Substitutions in a minibinder against a putative phenylacetyl-CoA epoxidase subunit

The target was subunit D of a putative 1,2-phenylacetyl-CoA epoxidase.

Target sequence: MVTATALETELLELAGSVPDPELPVLTLQELGVVRAVRLHGPGTVEVELTPTYTGCPAIEAMSVDIERVLRAHGMHEVTVRTVLSPAWTTDDISAEGRRKLREFGIAPPRVRAASGPVPLTLGPTRPADTPTADAPTGDATIEPVRCPHCGSADTELLSRFSSTACKALRRCLACREPFDHFKEL

Starting binder sequence: QSIEELIEEARRKSRRLKEKGDYKEARRYFRYVFRRIEREYSDEDYIRFALISQREFNYAEVLRKAQ

Predicted complex (target, then binder):
Amino acid sequence: MVTATALETELLELAGSVPDPELPVLTLQELGVVRAVRLHGPGTVEVELTPTYTGCPAIEAMSVDIERVLRAHGMHEVTVRTVLSPAWTTDDISAEGRRKLREFGIAPPRVRAASGPVPLTLGPTRPADTPTADAPTGDATIEPVRCPHCGSADTELLSRFSSTACKALRRCLACREPFDHFKEL
Amino acid sequence: QSIEELIEEARRKSRRLKEKGDYKEARRYFRYVFRRIEREYSDEDYIRFALISQREFNYAEVLRKAQ
């Protein structure tokens, strides 16, 4: 006998098992875009997805794939709804997702929230070699982008855009391998 | 040799190696081509080939073609 909560958990796992159509090495669960699965009655299920950025064309393909998987599992009415709040950030990518990115030669986004909330800083608080910061952004974490092949921190940007807008193209100066970096958001 | 000819040769050799299941050798050959481009061609040519390389060696594509 399967309870509604147990079935919701199973459906969440099925929806989360769908590969990201733009980066198939990751599942939607690993990418962190499946927010909820709710049963609304026998055979009727709602899935909440968050886009990784505004206007993401992959959201439609994700929805189609989720509907197919859940209908194959016996759901008759599948609704996939896009939710914008809370906004997706690259911190939503799971540890397993980050491991898979590195394994497949993609430098994962740097984790900025490991130490807790970033304090709001108004105006310049100190001089720096970089432009005066008037926003508390990724500059608060001076972690280098490491080569996923050799681990060297000595890497350089080649292009702000790689095969997709979500990735930048870099080159390791130690092993000379080019690689994609999944950019922080 | 033009960058276009070099890229075409690299893609053809990579495809032949991949069809034989020699994915490591295909990747090693691209590494050799990168070294040559660094010496003999422009930074723009390097970026162009790097974008091609990322598409050619995407993990999902390698898995689909290894069957």
């Amino acid at each position: 006998m399967v309870t509604a909560t147990a079935l919701e958990t199973e459906l969440l796992e099925l929806a989360g098992s769908v590969p990201d159509p733009e980066l198939p090495v990751l599942t939607l669960q690993e990418l962190g875009v499946v927010r909820a699965v709710r049963l609304h009655g026998p055979g009727t299920v709602e899935v909440e997805l968050t886009p990784t950025y505004t206007g993401c064309p992959a959201i439609e393909a994700m929805s189609v794939d989720i509907e197919r998987v859940l209908r194959a599992h016996g759901m008759h009415e599948v609704t996939v709804r896009t939710v914008l709040s809370p906004a997706w950030t690259t911190d939503d990518i799971s540890a397993e997702g980050r491991r898979k990115l590195r394994e497949f030669g993609i430098a994962p986004p740097r984790v900025r929230a490991a130490s807790g909330p970033v304090p709001l800083t108004l105006g310049p608080t100190r001089p720096a070699d970089t432009p005066t910061a008037d926003a508390p952004t990724g500059d608060a974490t001076i972690e280098p982008v490491r080569c996923p092949h050799c681990g060297s921190a000595d890497t350089e940007l080649l292009s702000r855009f790689s095969s997709t807008a979500c990735k930048a193209l870099r080159r390791c100066l130690a092993c000379r391998e080019p690689f994609d970096h999944f950019k922080e958001l | 040799q033009s960058i276009e000819e070099l890229i075409e040769e690299a893609r053809r050799k990579s495809r032949r190696l991949k069809e034989k299941g020699d994915y490591k050798e295909a990747r090693r050959y691209f590494r050799y081509v990168f070294r040559r481009i660094e010496r003999e061609y422009s930074d723009e040519d390097y970026i162009r080939f790097a974008l091609i390389s990322q598409r050619e060696f995407n993990y999902a594509e390698v898995l689909r073609k290894a069957q």

All structures and effects on binding described here were inferred by computation, and none was measured.

1. With R31->K applied to the starting binder, binding was predicted to stay about level. R31, in the second helix, lay against target E177 and formed a salt bridge with it, and lysine preserved both interactions. Either positive side chain apparently suited this glutamate. The starting sequence remained the working design.

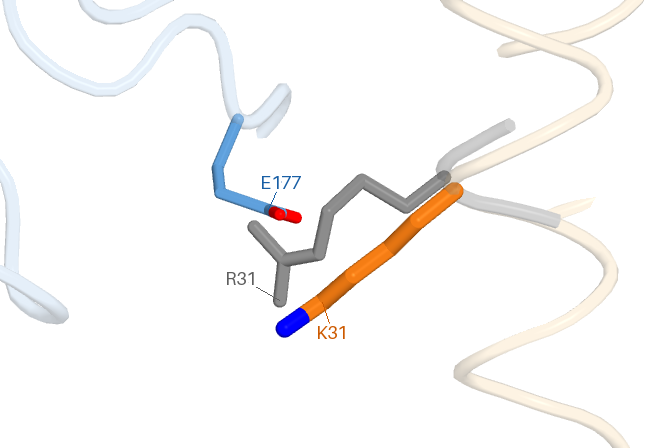
R31->K beside target E177, with the old side chain in gray, the new one in orange and the target residue in blue. Each close-up shows one of several predicted models, with close polar atoms joined by dashes; a bond that most other predictions lack is treated as absent in the text.

2. The R35->F substitution seemed to hurt predicted binding. R35, also in the second helix, had donated a hydrogen bond to the backbone of target C175. Phenylalanine has no side-chain donor and found no lasting contact, while binder L51 lost touch with target L169. The missing hydrogen bond was a likely cause, and the mutant was discarded.

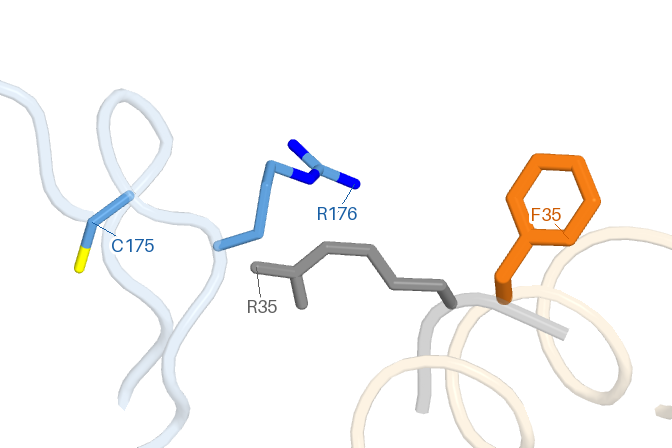
R35->F with target C175 and R176.

3. In essence, R35->Y pushed modelled binding downward. Although tyrosine carries a hydroxyl, it neither replaced the bond to the backbone of target C175 nor settled elsewhere on the target, and binder L51 again parted from target L169. This suggested that the reach and geometry of arginine mattered, and R35 was retained.

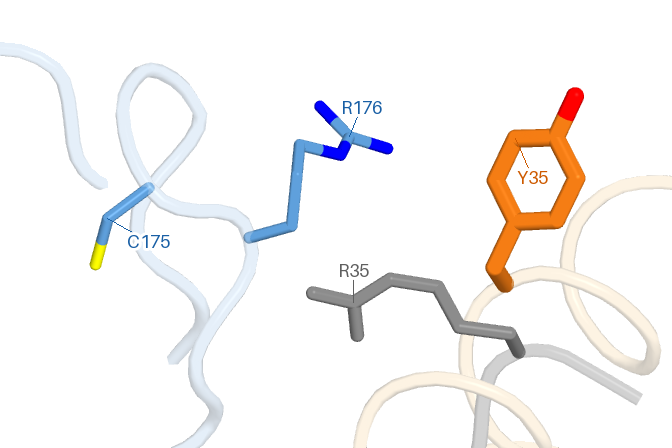
R35->Y with target C175 and R176.

4. For Y59->K, the prediction amounted to a setback. The tyrosine, in the binder's fourth helix, had rested against target F104, whereas lysine made no stable contact and the binder shifted on the target. A flexible, charged chain was probably a poor replacement for a broad ring at this hydrophobic spot. The working design kept Y59.

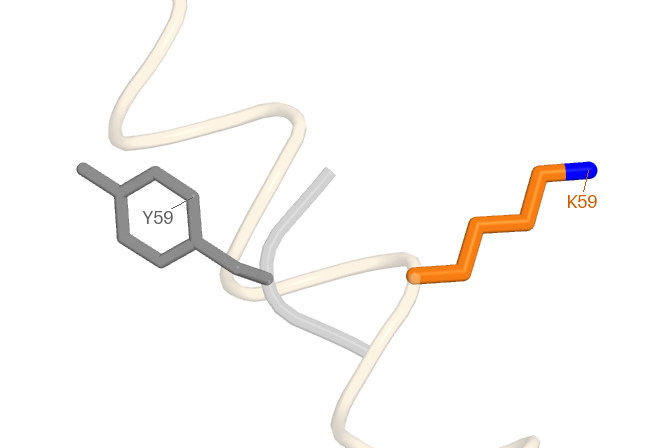
Y59->K, with the old binder laid onto the new pose and no target residue near enough to be drawn.

5. When A60->K was introduced, computed binding stayed essentially flat. Alanine at this fourth-helix position touched target P24, and so did lysine. There appeared to be room for a longer side chain, but the added charge formed no salt bridge, and the substitution was not adopted.

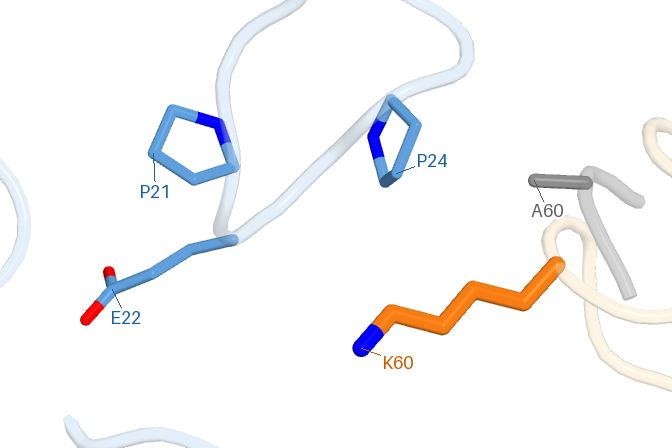
A60->K with target P21, E22 and P24.

6. The L51->I substitution appeared to help predicted binding. Leucine, in the third helix, had contacted target S162 and L169, while isoleucine lay against the target loop at S162 and S163. Binder I47 took up the contact with L169, and binder V62 reached target V25. Branching closer to the backbone may have fitted the helix better against the loop. This mutant became the working design.

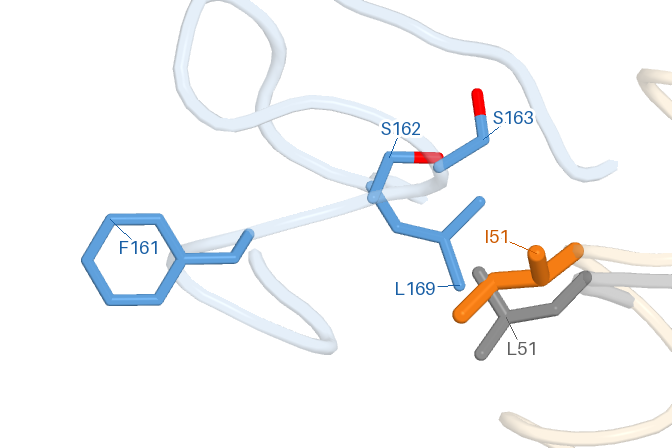
L51->I with target F161, S162, S163 and L169.

7. Together, Y46->N + I47->L drove expected binding sharply downward. In the third helix, Y46 had leaned on target L158 and R171, and I47 on target L158 and L169. The mutant could not be placed reliably on the target. Exchanging a large ring for a small amide plausibly weakened the packing on these strand residues, although the effects of the two substitutions could not be separated. Neither was kept.

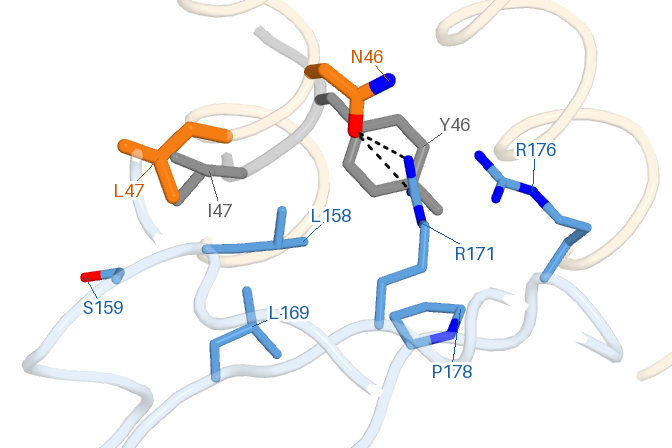
Y46->N + I47->L with target L158, S159, L169, R171, R176 and P178.

8. The computed result for R55->K + K65->R was an improvement. In the third helix, R55 had rested on target S163, which lysine only grazed. In the fourth, K65 had lacked a steady partner, whereas arginine formed a salt bridge with target E103 and lay against target F104. These new contacts were chemically favorable, but this mutant alone could not show which substitution was responsible. Both entered the working design.

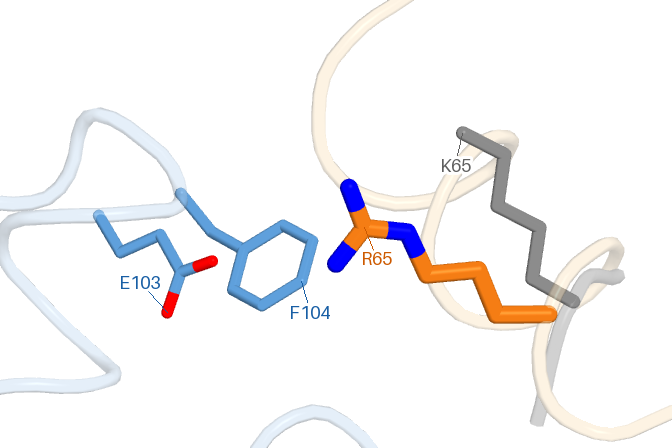
K65->R with target E103 and F104.

9. With Y46->F + I47->V applied, binding was predicted to fall. Phenylalanine preserved the contacts with target L158 and R171, and valine kept target L158 and L169 but no longer reached S159. Farther away, binder N58 left target F104, and binder Y59 lost its contact with target I106 and its hydrogen bond to target D180. Removing just a hydroxyl and a methyl group may have altered how the binder sat, though neither could be blamed individually. The pair was rejected.

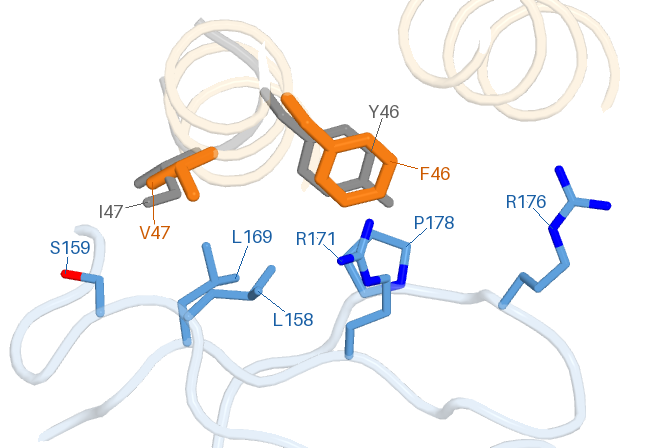
Y46->F + I47->V with target L158, S159, L169, R171, R176 and P178.

10. The I47->G + Y59->I combination seemed to hurt modelled binding severely. Binder I47 had covered target L158, S159 and L169. Binder Y59 by then lay against target L23 and I106 and formed hydrogen bonds with target K167 and D180. No dependable arrangement of the mutant complex emerged. Glycine removes a packing side chain and tends to destabilize helices, while isoleucine lacks tyrosine's ring and hydroxyl, so either could have contributed. Both were dropped.

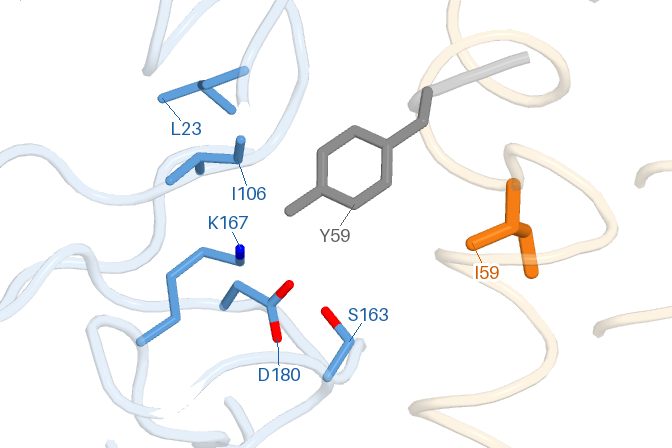
Y59->I, with the mutant laid onto the earlier design's pose, among target L23, I106, S163, K167 and D180.

11. In effect, the reversion R65->K moved predicted binding neither up nor down. Lysine still touched target F104 but gave up the salt bridge to target E103, which therefore appeared dispensable. Because this mutant retained K55, it suggested that R55->K had supplied much of the gain in mutant 8, for reasons the contacts did not reveal. The working design kept R65.

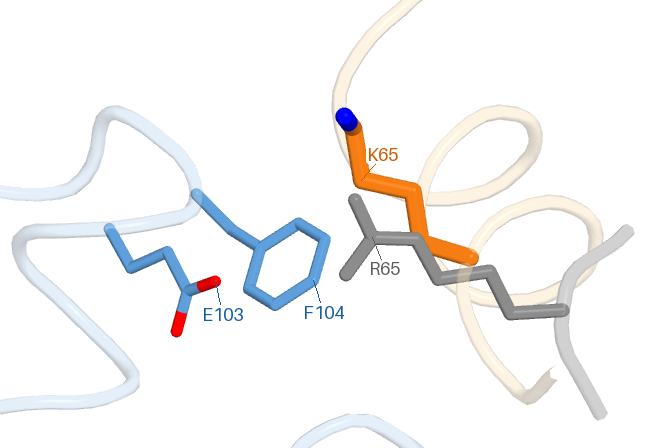
R65->K with target E103 and F104.

12. For R48->K, the computed outcome was a neutral change. Neither side chain at this third-helix position engaged the target steadily, which probably explained the tolerance. Binder N58 lost its contact with target F104, and binder Y59 its hydrogen bond to target D180, without evident cost. The substitution was not carried forward.

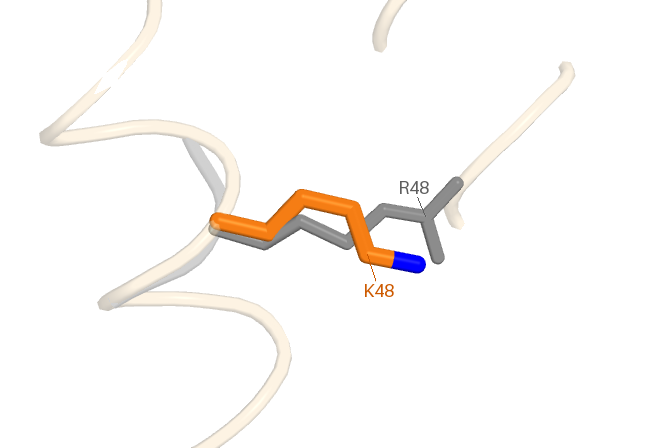
R48->K, with no target residue near enough to be drawn.

13. When E61->K + R65->Y was introduced, expected binding fell steeply. Both fourth-helix residues had touched target F104, and R65 had also paired with target E103. The mutant had no trustworthy placement on the target. Reversing the charge at position 61, putting a rigid ring at 65, or both may have disturbed this patch, since losing the salt bridge had been tolerated in mutant 11. The working design was unchanged.

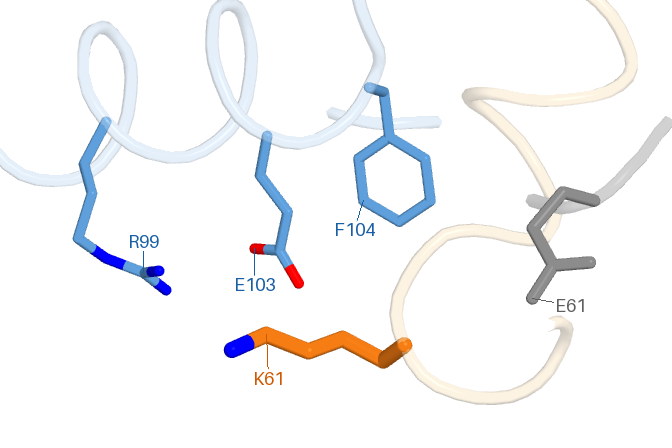
E61->K, with the mutant laid onto the earlier design's pose, beside target R99, E103 and F104.

14. The N58->Y substitution seemed to strengthen predicted binding. Asparagine, in a binder loop, had touched target F104 and formed a hydrogen bond to its backbone, yet tyrosine held no lasting contact. Its neighbor Y59 left target I106 and now lay against target E177, forming a hydrogen bond with it. The benefit may thus have come indirectly, through a repositioned fourth helix, as the contacts of position 58 did not explain it. This mutant became the working design.

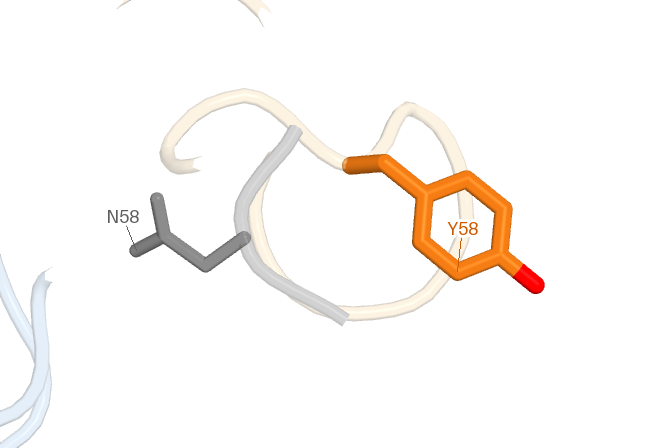
N58->Y, with the old binder laid onto the new pose and no target residue near enough to be drawn.

15. Put simply, R35->D pushed modelled binding far downward. In the working design, R35 bonded to the backbone of target R176, despite lying near that residue's positive charge. Aspartate formed a salt bridge with R176 instead, but the binder shifted, bringing its own R31 near the same charge. Binder Y59 lost target E177, and binder L63 lost target H149. The backbone bond apparently mattered more than matching the local charge, and R35 stayed.

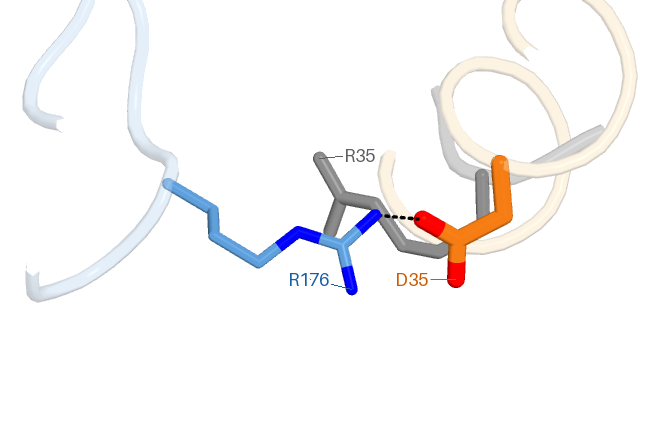
R35->D with target R176.

16. The prediction for R35->Y + A60->M was a setback. Tyrosine gave up the bond to the backbone of target R176 and found no stable replacement. Methionine, like alanine, only brushed target F104 and G105, with a similarly faint touch on I106. A new salt bridge between binder R27 and target E177 evidently did not compensate. Mutant 3 made R35->Y the likelier cause, although A60->M was never tested alone. Neither was adopted.

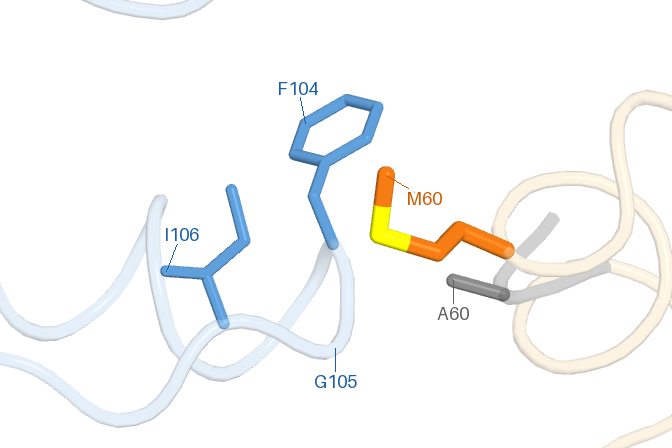
A60->M with target F104, G105 and I106.

The best design overall was mutant 14, which carried L51->I + R55->K + N58->Y + K65->R. It was predicted to bind far better than the starting design, and its interface was modelled with confidence.

Final binder sequence: QSIEELIEEARRKSRRLKEKGDYKEARRYFRYVFRRIEREYSDEDYIRFAIISQKEFYYAEVLRRAQ

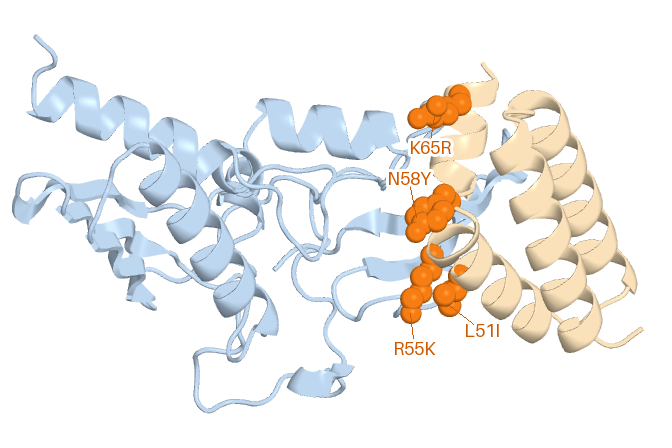
The whole final complex, with the target in pale blue, the binder in pale orange and the side chains that differ from the start as orange spheres.

The predictions favored a largely hydrophobic binder face over the target's strands, with F34 on target P178, Y46 on target L158 and R171, I47 on target L158 and L169, and A50 on target L169 and P178. Beside this face, isoleucine was preferred to leucine at binder position 51, against target S162 and S163. Lysine appeared preferable to arginine at position 55, and binder Q54 rested on target D180.

Around this core, the favored second helix offered a positive side chain at position 31 to target E177, the acidic E38 to target R171 and R176, and an arginine at position 35 to the target backbone. In the fourth helix, Y59 supplied a ring and a hydrogen bond to target E177, L63 lay on target H149 and E177, and R64 lay on target E103 and F104. Tyrosine was favored at binder position 58 despite making no steady contact, while positions 48 and 65 accepted either lysine or arginine.

The predictions argued against aromatic or acidic replacements for binder R35, even where a salt bridge resulted, and against lysine at position 59. They also disfavored the paired substitutions that altered I47 together with Y46 or Y59, and the combination of lysine at 61 with tyrosine at 65.